Biochemist: The target is a hemerythrin-like domain-containing protein from Gammaproteobacteria, or possibly one domain of it: MSGMIKQLHIDHINMARLLDLINEQMEAFQTGEIPDYVLMADIMQYMANYPDLFHHPAEDLIFGRLAELDEGIRPTAADLIQEHVALTRQGEALLDVLKTIMNEYPVEREDLESGAREYVSRLRAHMNREEGRMFPMAREALKEEHWEEIQTAMGNMEDPLFGKKTIETEYMALYNYIRNCE

The starting design is a 92-residue minibinder: PAYGYAYLFSLEIEEVLEKGDEALKELDEDFKEFIELVKRGQVSKSEVKDVLKIFEEVYEKLKGSDDEIEKRVAKWLEKSIKDLKELLKELN

Predicted starting complex, target first:
Amino acid sequence: MSGMIKQLHIDHINMARLLDLINEQMEAFQTGEIPDYVLMADIMQYMANYPDLFHHPAEDLIFGRLAELDEGIRPTAADLIQEHVALTRQGEALLDVLKTIMNEYPVEREDLESGAREYVSRLRAHMNREEGRMFPMAREALKEEHWEEIQTAMGNMEDPLFGKKTIETEYMALYNYIRNCE
Amino acid sequence: PAYGYAYLFSLEIEEVLEKGDEALKELDEDFKEFIELVKRGQVSKSEVKDVLKIFEEVYEKLKGSDDEIEKRVAKWLEKSIKDLKELLKELN
């Protein structure tokens, strides 16, 4: 199994864990507690800095190559590639809402809650479709030369939060939260 | 769910059963890295329990096999199950 596809699986595990934290904050919010807006903003900043910039572009290349090899998968590949654009926009919108709250400007309760819950739901459904269909097809259909071309096009990508021995200052608070919430 | 460490390791075990010793070496390296991630708090206790459950299920299916690669995988699983149980004790 290609090292790239293993990393994409691991990325989904890490993303799902962070999405669980967002949902936990929205469950607390629904019961009248104040969410940890800094935590949520740190998670959304991570999503912008690694999944949106590296994980999704790598998937776009994989799905594009699959669509060349299998005409039957072309509509699904196109939908998933387009969903990456939509998820980036939804993530940016959610981060903007969180920053507005943190700057002490009012936000409608529904705008925060529905924005967060819709992002989580959409990204989970998206990852499920990738894991359930696209990744099995990629493991079977793509040859070593295809994986080498995709790796070359993406260059060297490194998750700034997960798997590192030394964590950069901007991610230290999120890192410590993850370690201590168990 | 389709994107947990239990699922990832199940895919790697299937690859060992198809391709043999080189894939087993990769599985062992990935498992050692997983253990380090658990120790650093980057993997939940629940995920460790899910991996243990899958390893035990596959071990039960493969133990007693006459196939050489299945015997090697079963032996690897037996050791890895012990490692996971010890790790879970340390997390408490």
């Amino acid at each position: 199994m290609s090292g790239m596809i293993k990393q994409l699986h691991i990325d989904h595990i890490n993303m799902a864990r962070l999405l669980d934290l967002i949902n936990e904050q929205m469950e607390a919010f629904q019961t009248g507690e104040i969410p940890d807006y800094v935590l949520m903003a740190d998670i959304m900043q991570y999503m912008a800095n690694y999944p949106d910039l590296f994980h999704h572009p790598a998937e776009d290349l994989i799905f594009g190559r699959l669509a060349e090899l299998d005409e039957g998968i072309r509509p699904t590949a196109a939908d998933l590639i387009q969903e990456h654009v939509a998820l980036t926009r939804q993530g940016e919108a959610l981060l903007d809402v969180l920053k507005t709250i943190m700057n002490e400007y009012p936000v409608e309760r529904e705008d925060l809650e529905s924005g967060a819950r819709e992002y989580v739901s959409r990204l989970r459904a998206h990852m499920n479709r990738e894991e359930g269909r696209m990744f099995p097809m990629a493991r079977e259909a793509l040859k070593e030369e295809h994986w080498e071309e995709i790796q070359t096009a993406m260059g060297n990508m490194e998750d700034p939060l997960f798997g590192k021995k030394t964590i950069e200052t901007e991610y230290m608070a999120l890192y410590n939260y993850i370690r201590n919430c168990e | 769910p389709a994107y947990g460490y239990a699922y990832l390791f199940s895919l790697e075990i299937e690859e060992v059963l198809e391709k043999g010793d080189e894939a087993l070496k990769e599985l062992d390296e990935d498992f050692k890295e997983f253990i380090e991630l658990v120790k650093r708090g980057q993997v939940s206790k629940s995920e460790v329990k899910d991996v243990l459950k899958i390893f035990e299920e596959v071990y039960e299916k493969l133990k007693g096999s006459d196939d050489e690669i299945e015997k090697r995988v079963a032996k690897w699983l037996e050791k890895s199950i012990k490692d996971l149980k010890e790790l879970l004790k340390e997390l408490n």

Where does it sit?

Structural biologist: Against a mostly helical surface, made of the target's K6 to R17 and R124 to R139 stretches, its L161 to K165 loop and its C-terminal end. The structures are models, and every verdict on binding is a prediction drawn from them, not a measurement. Each mutant is compared with the parent, the best design so far.

Biochemist: Does Q42V leave binding unchanged?

Structural biologist: No, predicted binding goes up, and this mutant becomes the parent. Q42, in a binder loop, hydrogen-bonds to the backbone of target L161 and G163 and rests against F162 and Y175. Valine keeps only the Y175 contact and a backbone hydrogen bond to target R17, while binder R40 shifts its hydrogen bond from target G163 to K164. A compact nonpolar group may suit the spot beside Y175 better than a flexible amide.

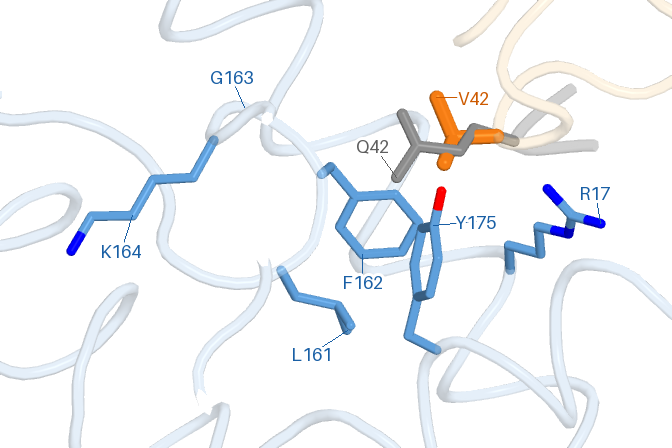
Q42V, with the old side chain gray, the new one orange, and target R17, L161, F162, G163, K164 and Y175 blue. Each close-up shows one of several predicted models, with close polar atoms joined by dashes; the text goes by what most predictions agree on, which may be fewer bonds.

Biochemist: What's the effect of Y7F?

Structural biologist: Neutral, by prediction, so Y7 stays. From the binder's first helix it only grazes target H9, E131 and R139, and phenylalanine still grazes the first two. The hydroxyl appears to add little.

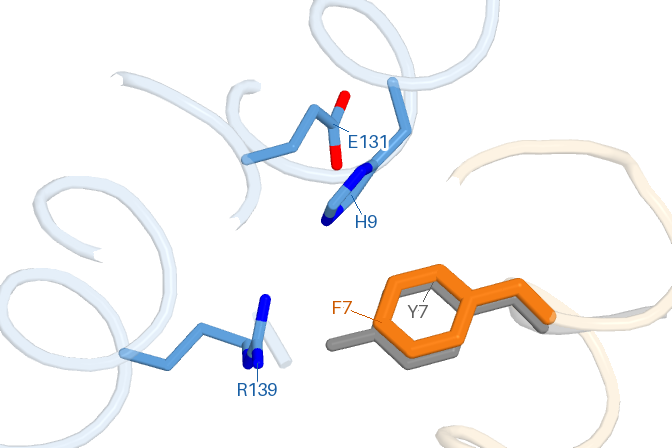
Y7F beside target H9, E131 and R139.

Biochemist: Is Y5V better or worse than the parent?

Structural biologist: Far worse in predicted binding. Y5, in the first helix, lies against target I10 and I13. The mutant can't be placed reliably, so its contacts are unknown, but valine is probably too short to cover those isoleucines as a ring does.

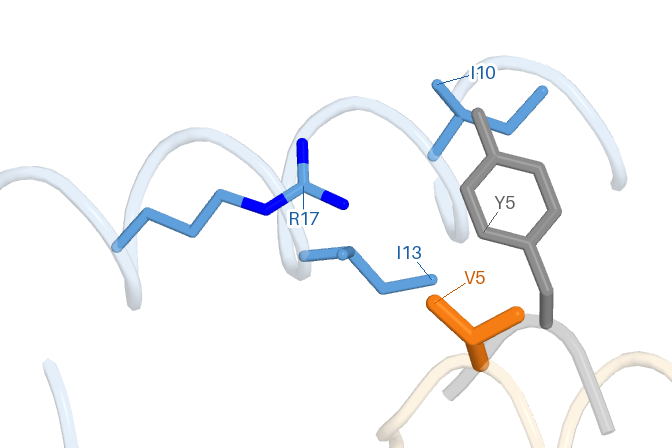
Y5V with target I10, I13 and R17.

Biochemist: Does V42D leave binding as it is?

Structural biologist: No, computed binding goes down. Aspartate keeps the backbone hydrogen bond to target R17 but loses the packing against Y175. A carboxylate is costly to take out of water, which may make it a poor partner for that ring.

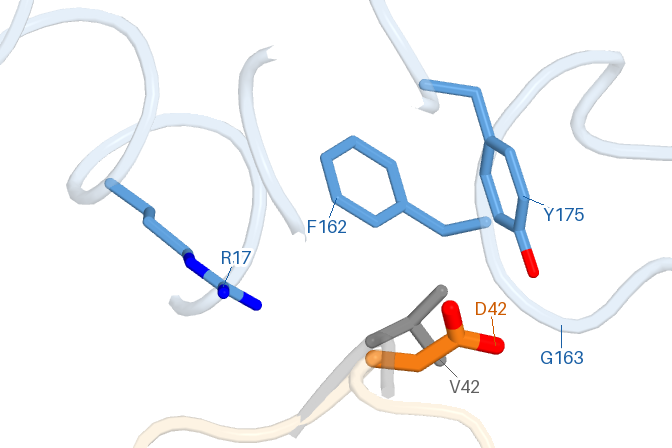
V42D with target R17, F162, G163 and Y175.

Biochemist: And the effect of V42W?

Structural biologist: Negative, in the prediction, so V42 stays. Tryptophan retains valine's contacts and adds target L161, F162 and I178, so the contacts alone don't explain the loss. Its bulk may be awkward to accommodate in this loop.

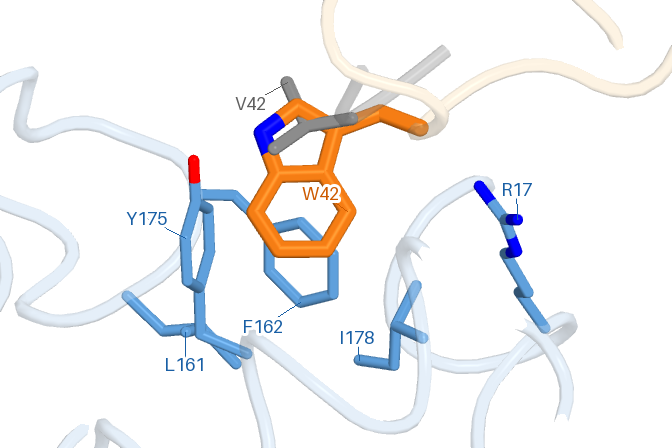
V42W among target R17, L161, F162, Y175 and I178.

Biochemist: Tell me whether S44K binds better or worse.

Structural biologist: Better, as modelled, and it is carried forward. Serine in this loop hardly reaches target R17 and E182, whereas lysine packs against both. Its length probably helps, and its charge may suit E182, though no salt bridge appears.

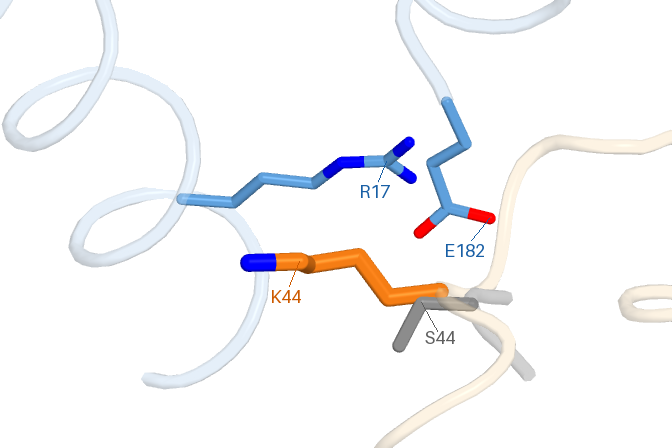
S44K with target R17 and E182.

Biochemist: Is binding unchanged with K45N?

Structural biologist: Yes, it is predicted to be about the same, so K45 stays. Either residue, in the binder's third helix, makes a backbone hydrogen bond to target E182, which needs no particular side chain. Asparagine adds packing there, while binder L11 loses touch with target M1.

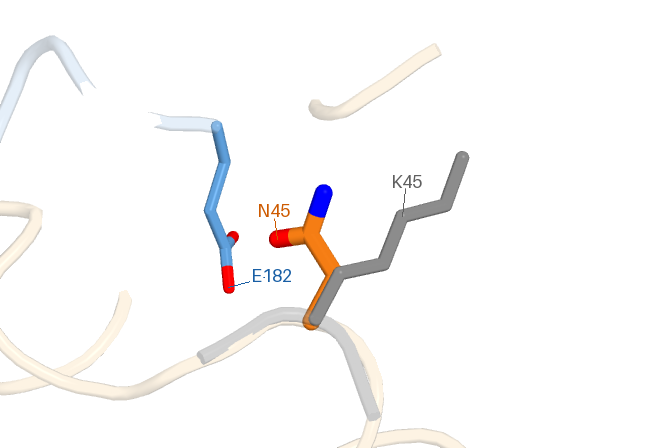
K45N next to target E182.

Biochemist: What does Y3F do?

Structural biologist: Neutral is the prediction, and the parent stands. Y3, in the binder's opening loop, nestles against target H12, A16, M127 and E131. Phenylalanine keeps all of these and adds N128, with some contacts gained and others lost elsewhere. The ring seems to matter more than its hydroxyl.

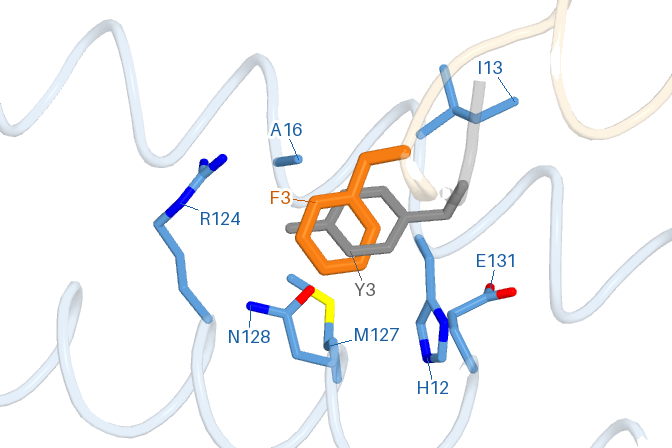
Y3F among target H12, A16, M127, N128 and E131.

Biochemist: Are L8D and V42E together better or worse?

Structural biologist: Far worse, by prediction. In the parent, L8 in the first helix sits against target K6, H9 and I10, and V42 against Y175. The mutant has no trustworthy bound arrangement. Both mutations put a charge where a nonpolar side chain packs, a plausible cause, but their shares can't be separated.

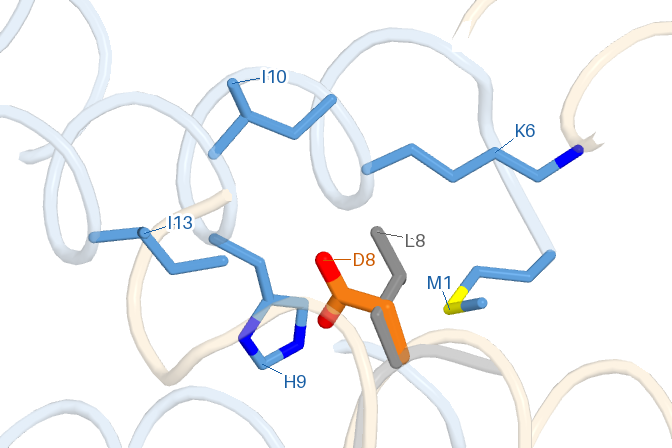
L8D, with the mutant laid onto the parent's pose, near target M1, K6, H9, I10 and I13.

Biochemist: Does E12G with E15R leave binding unchanged?

Structural biologist: No, modelled binding drops. Both lie in the first helix. Glycine gives up E12's packing and salt bridge with target K6, and arginine still touches target M1 but lacks E15's hydrogen bond to its backbone. Binder L8 and E26 also let go of K6, although D30 gains packing there. A looser hold on the target's N-terminal end may be responsible, but neither mutation is tested alone.

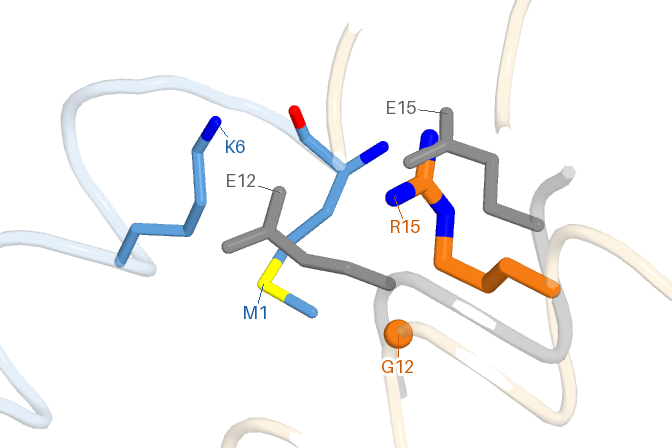
E12G and E15R with target M1 and K6.

Biochemist: What's the effect of Y7R?

Structural biologist: Neutral, as computed, so it isn't kept. Where tyrosine only brushes the target, arginine forms a salt bridge with E131 and a hydrogen bond to its backbone. It also comes close to target R139, and repulsion between those positive charges may cancel the gain.

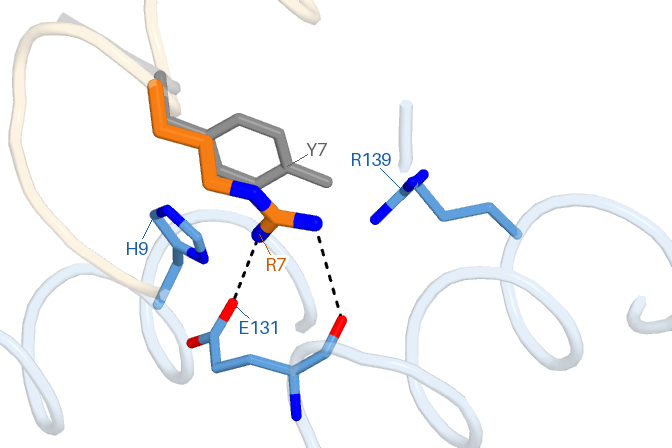
Y7R with target H9, E131 and R139.

Biochemist: Better or worse with L8G plus K19L?

Structural biologist: Predicted binding is far worse. Glycine removes the side chain that meets target K6, H9 and I10, and it tends to destabilize helices. K19, in the same binder helix, has no lasting target contact. That makes L8G the likelier cause, but the mutations come together, and the mutant's placement is too uncertain to read.

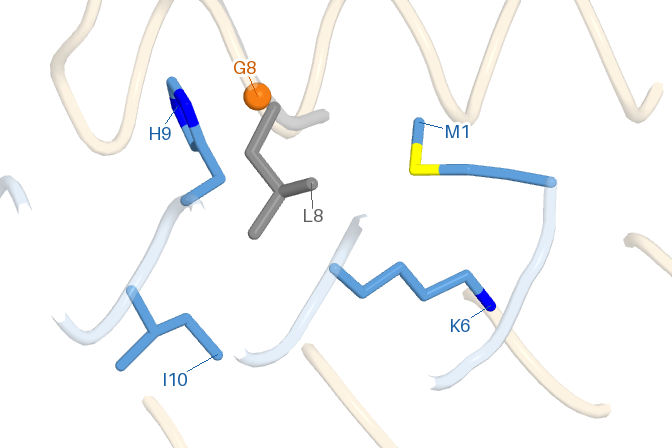
L8G with target M1, K6, H9 and I10.

Biochemist: Does Y5F leave binding where it is?

Structural biologist: Yes, essentially unchanged in the model, and Y5 stays. Phenylalanine covers target I10 and I13 as tyrosine does, though binder L11 slips off target M1. Set beside Y5V, this suggests the patch needs a broad hydrophobic side chain and can do without the hydroxyl.

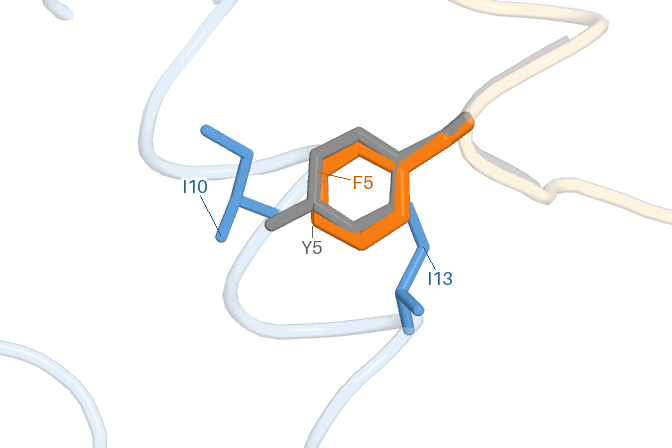
Y5F against target I10 and I13.

Biochemist: What effect does L11Q have?

Structural biologist: A negative one on predicted binding. L11, in the first helix, touches target M1 and R139, and glutamine keeps only M1. Binder E12 also loses its packing and salt bridge with target K6. New contacts from binder G4 and Y7 to target H9 apparently don't compensate. Leucine may be the better match for the nonpolar stem of R139.

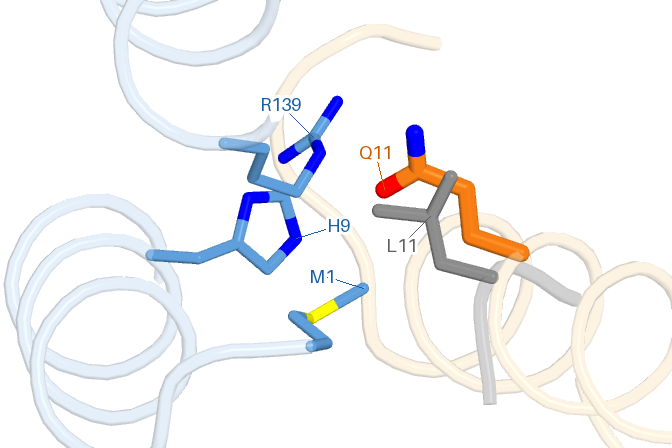
L11Q with target M1, H9 and R139.

Biochemist: Tell me whether E12I with L37K is better or worse.

Structural biologist: Better, by prediction, and both pass into the parent. Isoleucine gives up the salt bridge with target K6 but still packs against it. Position 37, in the second helix, skims target F162 as leucine, and both I10 and F162 as lysine. Binder D30 gains packing against target K6, and binder R40 against target K165. Neither mutation can take the credit alone, but E12's charge is evidently dispensable in this combination.

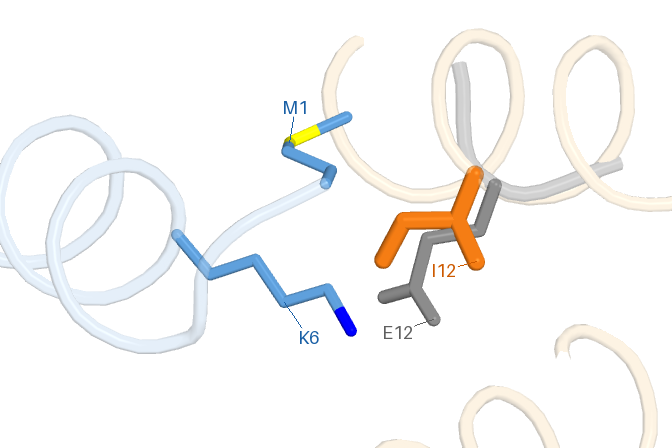
E12I with target M1 and K6.

Biochemist: Does Y5W leave binding unchanged?

Structural biologist: Yes, expected binding is about equal, so the parent stays. Tryptophan lies on the same target I10 and I13, and binder K37 gains a hydrogen bond to the backbone of target F162. The patch seems to accept a larger ring without rewarding it.

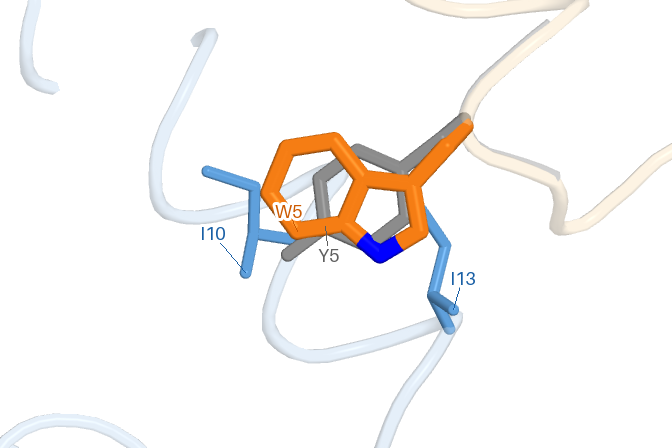
Y5W against target I10 and I13.

Biochemist: Which design comes out best overall?

Structural biologist: The one carrying E12I, L37K, Q42V and S44K. It is predicted to bind far better than the start, with a confidently modelled interface: PAYGYAYLFSLIIEEVLEKGDEALKELDEDFKEFIEKVKRGVVKKSEVKDVLKIFEEVYEKLKGSDDEIEKRVAKWLEKSIKDLKELLKELN

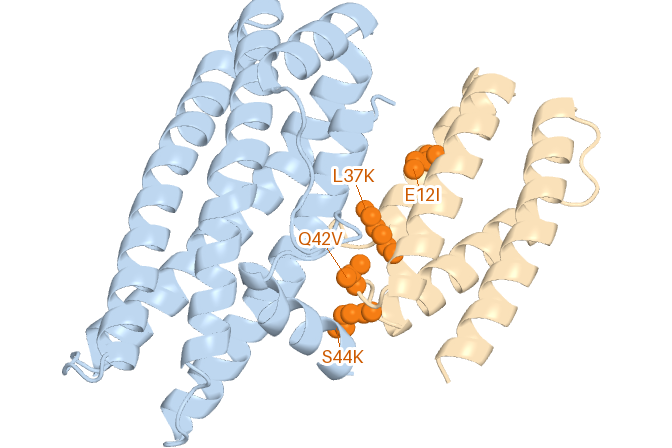
The final complex, with the target pale blue, the binder pale orange and the side chains that differ from the start as orange spheres.

Biochemist: So what does this target want from a binder?

Structural biologist: The predictions favor hydrophobic cover along the target's N-terminal helix. That means an aromatic ring at binder position 5 over target I10 and I13, and tyrosine or phenylalanine at 3 against target H12, A16, M127 and E131. They favor leucine at 11 and probably at 8, where the evidence comes only from paired mutations. In the best design, binder I12 packs against target K6 while E26 and D30 supply salt bridges to it, and binder E15 hydrogen-bonds to the backbone of target M1.

In the binder loop across the site, they favor compact, nonpolar valine at 42 beside target Y175, and a long lysine at 44 reaching target R17 and E182. Binder positions 7 and 45 tolerate the substitutions tried, without gain.

They argue against shrinking position 5 to valine, putting glutamine at 11, or placing aspartate or tryptophan at 42. With less certainty about the cause, they also disfavor aspartate or glycine at 8, and glycine at 12 combined with arginine at 15.